# Fitting a minibinder to spermidine acetyltransferase

How does a small protein cover a surface that mixes oily side chains with polar groups? That was the problem posed by this largely helical site on spermidine acetyltransferase. Its aromatic rings and aliphatic side chains offered packing surface, while nearby hydroxyls and charges needed water or polar partners.

The target sequence was: MIRLEAITKDNFQECIYLDIEEDQKKFVAANIYSIAGAYVALTNKDFIPMIYAIYYKDIMVGFIAMSYELENGAYYYDVYRFMIDKRYQNKGYGKEALQKALEIIRTYPHGKASVVKVIYTKDNLKAKKIYESIGFKDTGSVNSDGEIIAQLHL

The starting minibinder, 91 residues long, was: MFDPERAEREARELWREARSVVRRYSHFRDPEARRRLRELREIEDLARKLFRVLQRPDLSEDDIEFILMILAALREFFDDARRRLEEDAGQ

Here is the predicted structure of the unmutated complex.
Amino acid sequence: MIRLEAITKDNFQECIYLDIEEDQKKFVAANIYSIAGAYVALTNKDFIPMIYAIYYKDIMVGFIAMSYELENGAYYYDVYRFMIDKRYQNKGYGKEALQKALEIIRTYPHGKASVVKVIYTKDNLKAKKIYESIGFKDTGSVNSDGEIIAQLHL
Amino acid sequence: MFDPERAEREARELWREARSVVRRYSHFRDPEARRRLRELREIEDLARKLFRVLQRPDLSEDDIEFILMILAALREFFDDARRRLEEDAGQ
Repeated sequence: MIRLEAITKDNFQECIYLDIEEDQKKFVAANIYSIAGAYVALTNKDFIPMIYAIYYKDIMVGFIAMSYELENGAYYYDVYRFMIDKRYQNKGYGKEALQKALEIIRTYPHGKASVVKVIYTKDNLKAKKIYESIGFKDTGSVNSDGEIIAQLHL
Repeated sequence: MFDPERAEREARELWREARSVVRRYSHFRDPEARRRLRELREIEDLARKLFRVLQRPDLSEDDIEFILMILAALREFFDDARRRLEEDAGQ
């Protein structure tokens, strides 16, 4: 029921306007920055971006950005942006979308890896609950912004 | 539209303009202004990086076209953030 589709020039505009409210532009700006960052990554060759719009039936409900990265001699997949538009939250779409993302990752589209990593802020209990329900476990580490790093073994 | 020189020019101009606005208002302490400055700094950084991506000889016509769409969107967010910052500056 949930479907992931690549970001293209045809769905790009709808994706950048997801989650627009009173200060709505700051949430839209977040998606545009991840999309722009994906094209920047092409020059670095340090990771390979995999960015998708999330659909329920024919409705775009969210955005997920993933990458294939090398760190300390080990490759891993990473989910570095994940949002469900506020109009469509609390309907199970986030969990289902993340499960679909894991299905793609387990095909190893860019190479083998032993883990998938996610990040979330310490006070984002909703994200924590979703990640734990799928099998992600906190690594005990945080990134430079103080966000919790969790991982799931493939 | 395959115009890599236009894409390069758009990225360079956005980069230069964002840097200029950030420098002009970098001393503002107002929380709303600081939020706008963070957004503008991100736009500056991305425009610079996109300019560097555009130096690659192996970009397809579709890559250039999509980068132009990204730059146009970044330009919209830049114009909005700059306008709001200038309003907060009291004019």

The binder met the site mainly through its second and third helices. Each round made substitutions in the parent sequence, meaning the best binder up to that point. All structures and outcomes here were predicted by computer, and none was checked in the laboratory.

## The surface around the target's Phe12 and Tyr33

The first round changed Leu46 to Ala in helix 2, and the design ranked about the same. Leucine had rested against the target's Tyr33 and Ala36, whereas alanine made no lasting contact. That packing seemed dispensable, but the parent sequence kept its leucine.

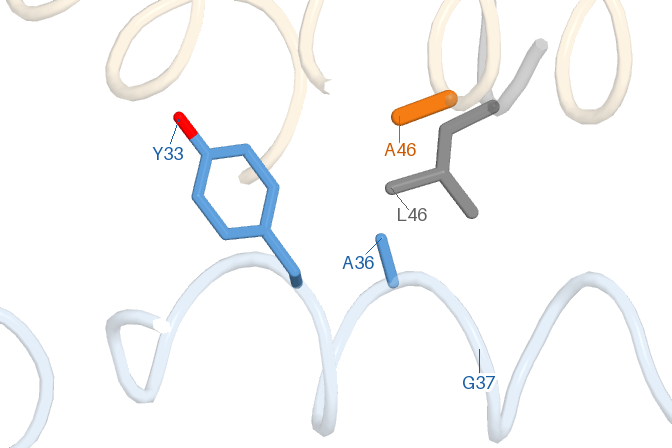
Leu46 to Ala, with the old side chain gray, the new one orange, and target residues Tyr33, Ala36 and Gly37 blue. In every panel, a dashed line is a polar contact in that particular model; a bond that most other predictions lack is treated as absent in the text.

Next came Leu50 to Glu, Ala73 to Trp and Asp80 to Trp. The design ranked far lower and could not be placed reliably. Leu50 had touched target Val40, and Ala73 target Phe12 and Ile32, while Asp80 had no steady partner. A buried charge or crowding could have been responsible.

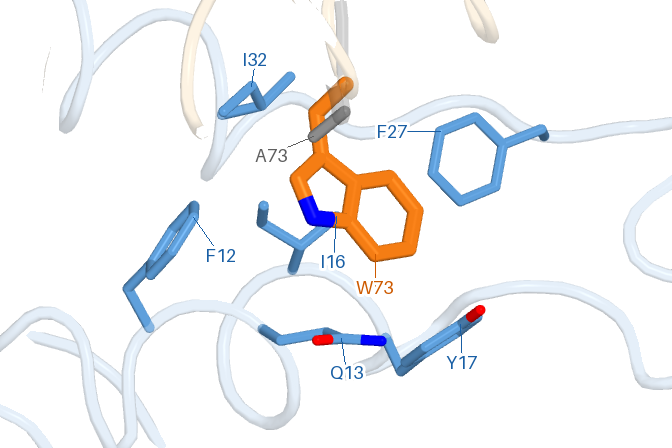
Ala73 to Trp, near target Phe12, Ile16, Tyr17 and Ile32.

With Phe66 to Trp and Phe77 to Glu, both in helix 3, the modelled interface improved greatly. Tryptophan kept the contacts with target Thr8, Lys9, Phe12 and Tyr39, though not Ile7. Glutamate retained target Ile32 and added Tyr33. Hydrogen bonds shifted too: binder Asp63 gained one to target Tyr39, while binder Glu39 lost its bond to target Tyr33. Neither substitution could be credited alone, and both entered the parent sequence.

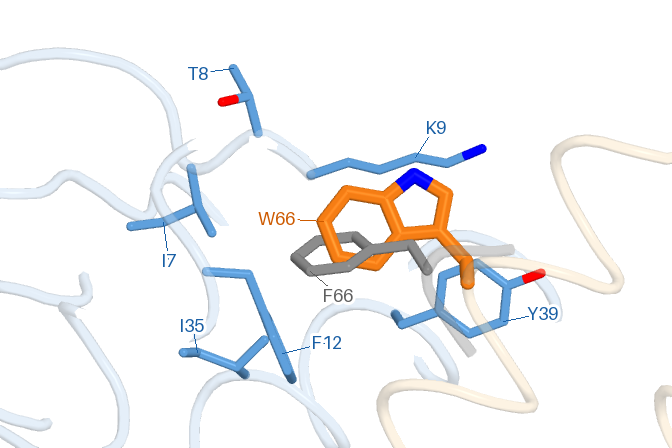
Phe66 to Trp, among target Thr8, Lys9, Phe12 and Tyr39.

Glu42 to Arg, Ala73 to Val and Glu77 to Lys together ranked far lower. Arg42 still met target Tyr33, and Val73 added target Phe12 and Ile16. However, Lys77 lost target Tyr33, and binder Leu74 lost target Ile32. The charge reversals or valine's extra bulk may have unsettled the fit.

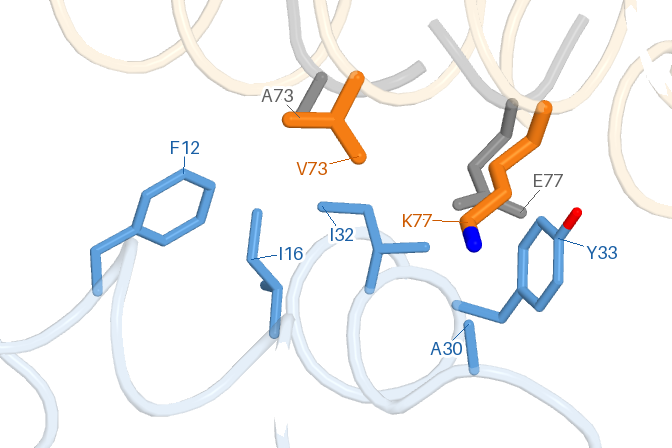
Glu77 to Lys and Ala73 to Val, with target Phe12, Ile16, Ile32 and Tyr33.

## Along the target helix from Ile32 to Asn44

The following round combined Val53 to Ile, Arg56 to Lys and Ile70 to Gln, and it ranked higher. Valine had touched only target Thr43, but the larger isoleucine also reached Tyr39 and Val40, plausibly filling spare room. In the binder's loop, Lys56 kept a hydrogen bond to the backbone of target Thr43 but lost the one to Asn44. Gln70 retained target Phe12, Ala36 and Tyr39. All three were carried forward, their separate contributions unknown.

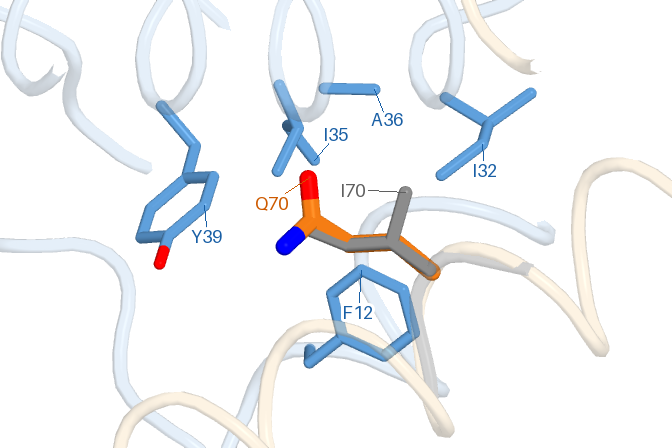
Ile70 to Gln, facing target Phe12, Ala36 and Tyr39.

Changing Ile43 to Leu left the ranking essentially level and was not adopted. Both isomers lay against target Tyr33, suggesting that the position of the branch mattered little here.

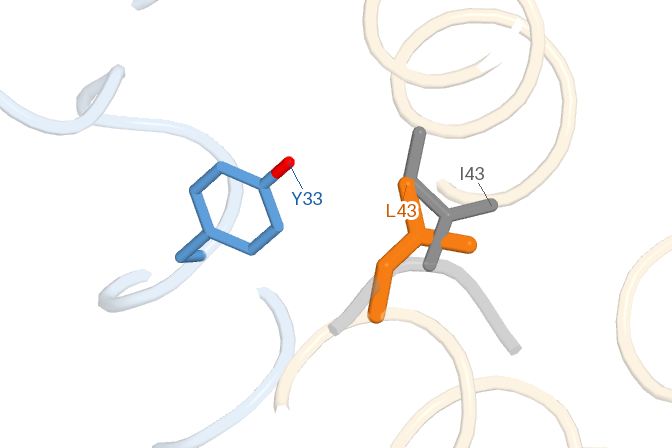
Ile43 to Leu, beside target Tyr33.

When Glu77 went to Trp, the modelled interface deteriorated. The ring added target Ala29 to the existing Ile32 and Tyr33 contacts, but binder Ile43 and Leu74 both came away from that tyrosine. The bulky newcomer apparently gained contact at its neighbours' expense.

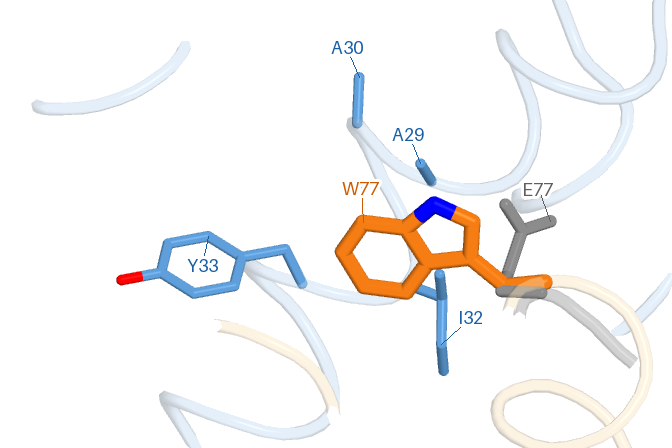
Glu77 to Trp, with target Ala29, Ala30, Ile32 and Tyr33.

A round of Leu50 to Tyr, Asp63 to Pro and Glu77 to Gln ranked far lower, with no dependable pose. In the parent sequence, these positions had met target Tyr39, Val40, Ile32 and Tyr33. Proline could not reproduce aspartate's hydrogen bond to Tyr39, and Tyr50 may have been too large, but neither cause was isolated.

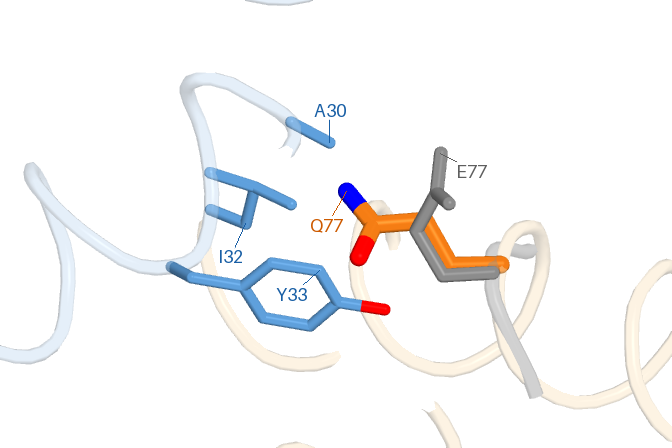
Glu77 to Gln, overlaid on the parent's pose near target Ala30, Ile32 and Tyr33.

Glu10 to Leu, Asp45 to Arg and Lys56 to Arg made no appreciable difference, so the parent sequence stood. Positions 10 and 45 had no steady target contact before or after. Arg56 regained packing against target Thr43 and a hydrogen bond to Asn44, without evident benefit.

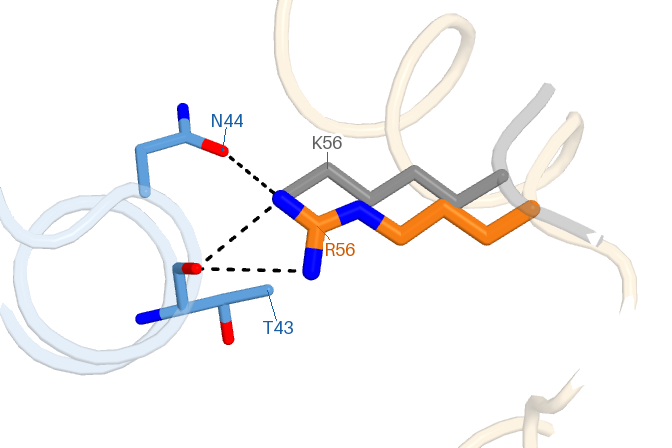
Lys56 to Arg, next to target Thr43 and Asn44.

After Ile43 to Phe, Asp63 to Leu and Ile67 to Val, the design ranked far lower and its placement became uncertain. Ile43 had touched target Tyr33, while Asp63 and Ile67 had both engaged target Tyr39. Removing a hydrogen-bond acceptor and trimming the packing around the same ring may have compounded the damage.

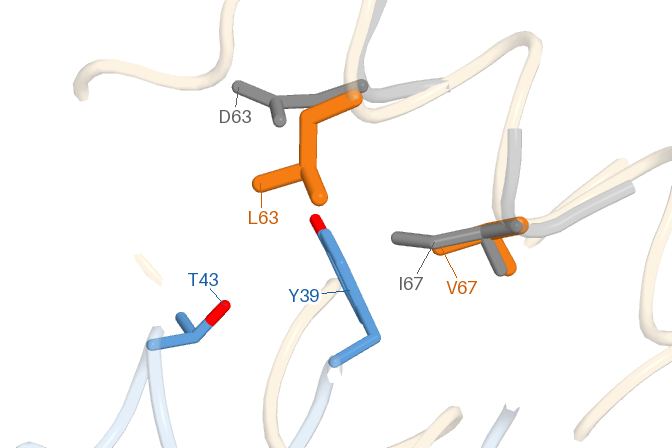
Asp63 to Leu and Ile67 to Val, overlaid on the parent's pose by target Tyr39 and Thr43.

## The flanks at the target's Lys9, Tyr33 and Thr43

Glu42 to Ile, Trp66 to Arg and Glu77 to Leu ranked far lower, yielding no trustworthy complex. Both glutamates had contacted target Tyr33, and Trp66 had lain against target Lys9, Phe12, Ile35 and Tyr39. Trading that ring for a positive charge near a lysine was one plausible cause.

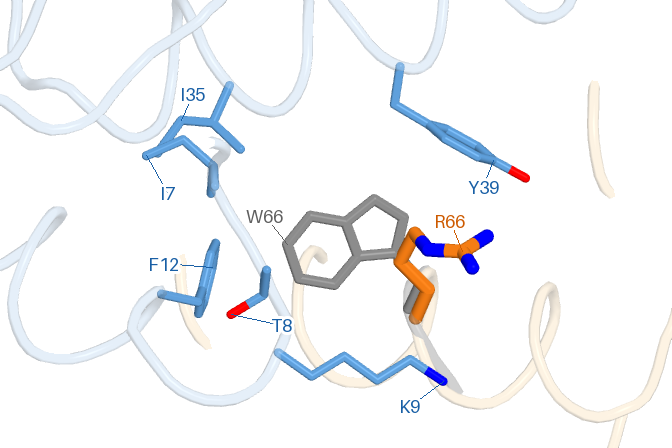
Trp66 to Arg, overlaid on the parent's pose among target Lys9, Phe12, Ile35 and Tyr39.

The next pair was Ile53 to Ser and Met69 to Val, and the modelled interface deteriorated sharply. Serine hydrogen-bonded to target Thr43 but gave up Tyr39 and Val40. Val69 kept target Phe12 and exchanged Lys9 for Gln13. Binder Asp63 and Glu65 lost their links to target Tyr39 and Lys9, respectively. A new salt bridge from binder Lys49 to target Asp46 evidently did not compensate.

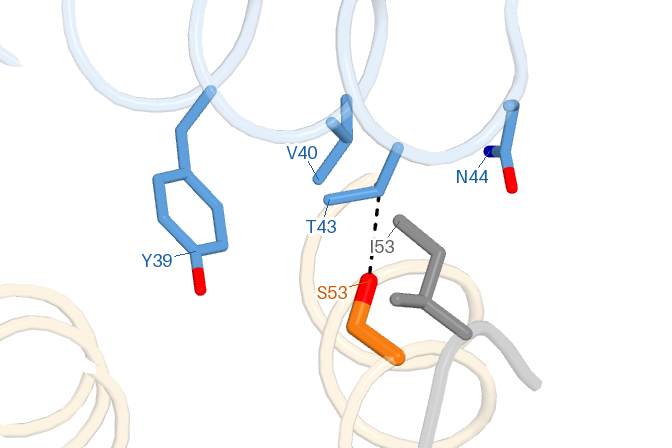
Ile53 to Ser, with target Tyr39, Val40, Thr43 and Asn44.

With Glu42 to His and Ile43 to Leu, the ranking held steady, and neither was kept. Both new side chains still leaned on target Tyr33, so this stretch of helix 2 appeared to tolerate some variety.

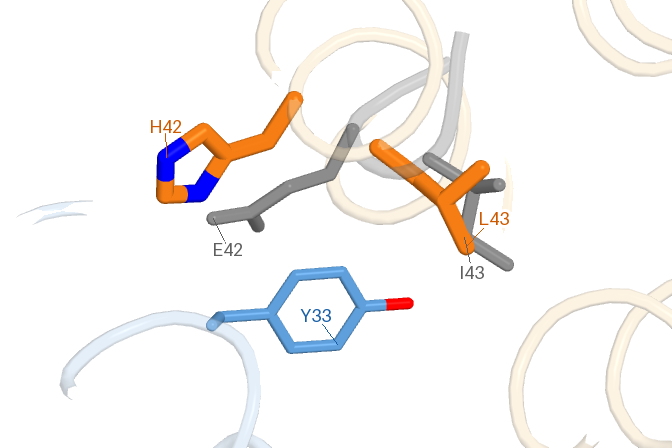
Glu42 to His and Ile43 to Leu, around target Tyr33.

## Around the target's Ala36, Tyr39 and Val40

Shortening Leu50 to Val ranked lower. Leucine had covered target Tyr39 and Val40, whereas valine only grazed Val40. Binder Ile53 and Asp63 also lost their contacts with that tyrosine, suggesting that leucine's reach supported the surrounding fit.

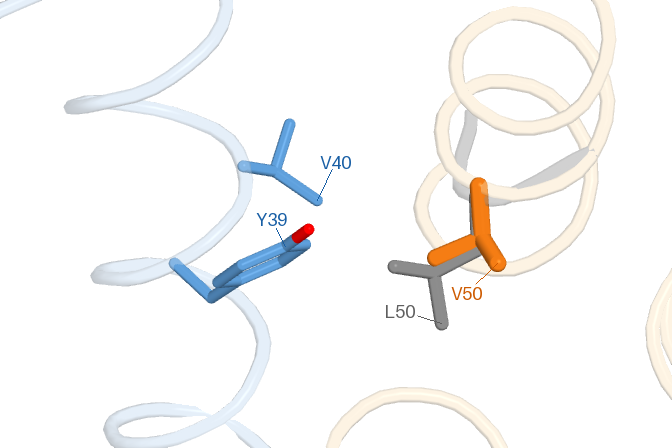
Leu50 to Val, opposite target Tyr39 and Val40.

Ile67 to His, in helix 3, made the modelled interface deteriorate markedly. Histidine scarcely reached target Tyr39, against which isoleucine had packed, and binder Leu50 and Asp63 lost that residue as well. A flat, polar ring seemed a poor replacement for an aliphatic side chain here.

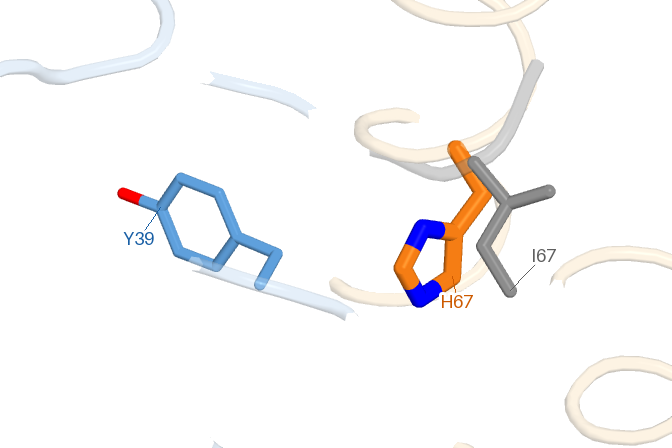
Ile67 to His, beside target Tyr39.

Then Gln70 went to Tyr, and the design ranked higher, becoming the parent sequence. The position's target partners remained Phe12, Ala36 and Tyr39, and some contacts elsewhere disappeared, including binder Lys56's hydrogen bond. The contacts alone therefore did not explain the gain. Perhaps a ring fitted these aromatic surroundings more snugly.

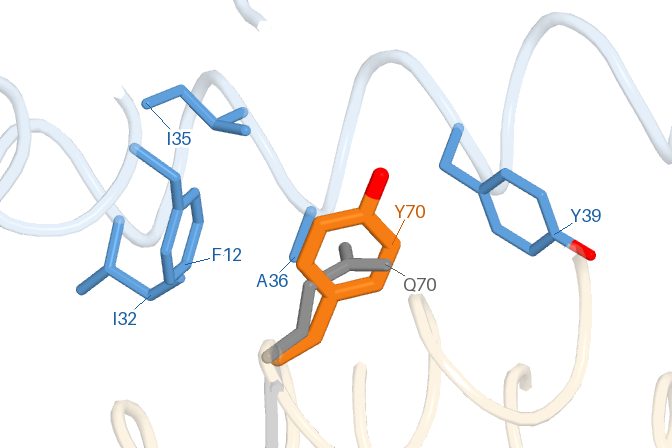
Gln70 to Tyr, among target Phe12, Ile35, Ala36 and Tyr39.

Combining Arg35 to Leu, Glu42 to Tyr and Leu46 to Ser ranked far lower and left the pose unresolved. Arg35 had only brushed target Lys25 and Lys26, while the other two had packed against target Tyr33. Since alanine had earlier been tolerated at position 46, losing that leucine was not a sufficient explanation.

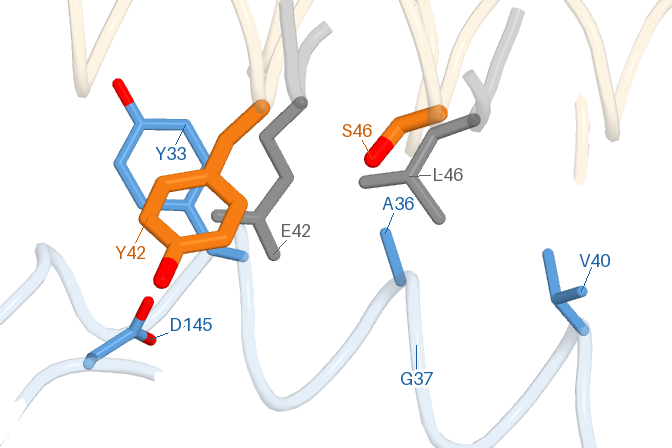
Leu46 to Ser and Glu42 to Tyr, with target Tyr33, Ala36, Gly37 and Val40.

Glu39 to Asp with Lys49 to Gln ranked alongside the parent sequence, which was retained. Asp39 still touched target Tyr33, and Gln49 kept target Val40 while adding a hydrogen bond to Asn44. That bond may simply have replaced one to water.

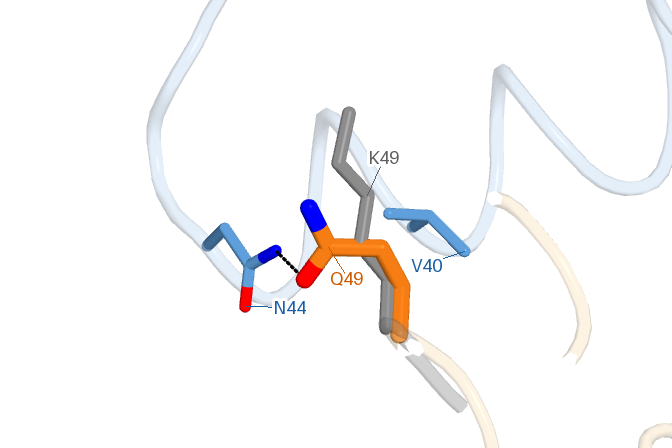
Lys49 to Gln, near target Val40 and Asn44.

## The interface as a whole

The best design carried Val53 to Ile, Arg56 to Lys, Phe66 to Trp, Ile70 to Tyr and Phe77 to Glu. It ranked far higher than the start, with a confidently predicted interface.

Its sequence was: MFDPERAEREARELWREARSVVRRYSHFRDPEARRRLRELREIEDLARKLFRILQKPDLSEDDIEWILMYLAALREEFDDARRRLEEDAGQ

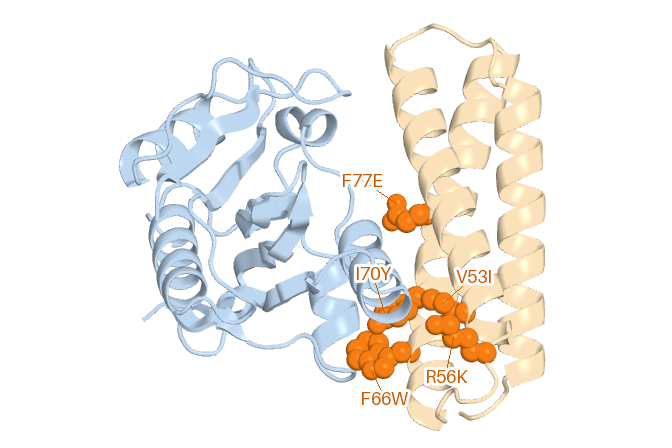
The final complex, with the target pale blue, the binder pale orange, and side chains that differ from the start as orange spheres.

So what did this target want? The predictions favored surrounding its Tyr39 with the binder's aliphatic Leu50, Ile53 and Ile67, plus a hydrogen bond from Asp63. They preferred tyrosine to glutamine at binder position 70, against target Phe12, Ala36 and Tyr39. As a pair, they also favored Trp66 beside target Lys9 and Phe12, and Glu77 beside target Ile32 and Tyr33.

They disfavored a shorter side chain at binder position 50, histidine at 67 and tryptophan at 77, and extra hydrogen bonds to target Asn44 brought no evident gain. Above all, the predictions favored preserving the fit around target Tyr39.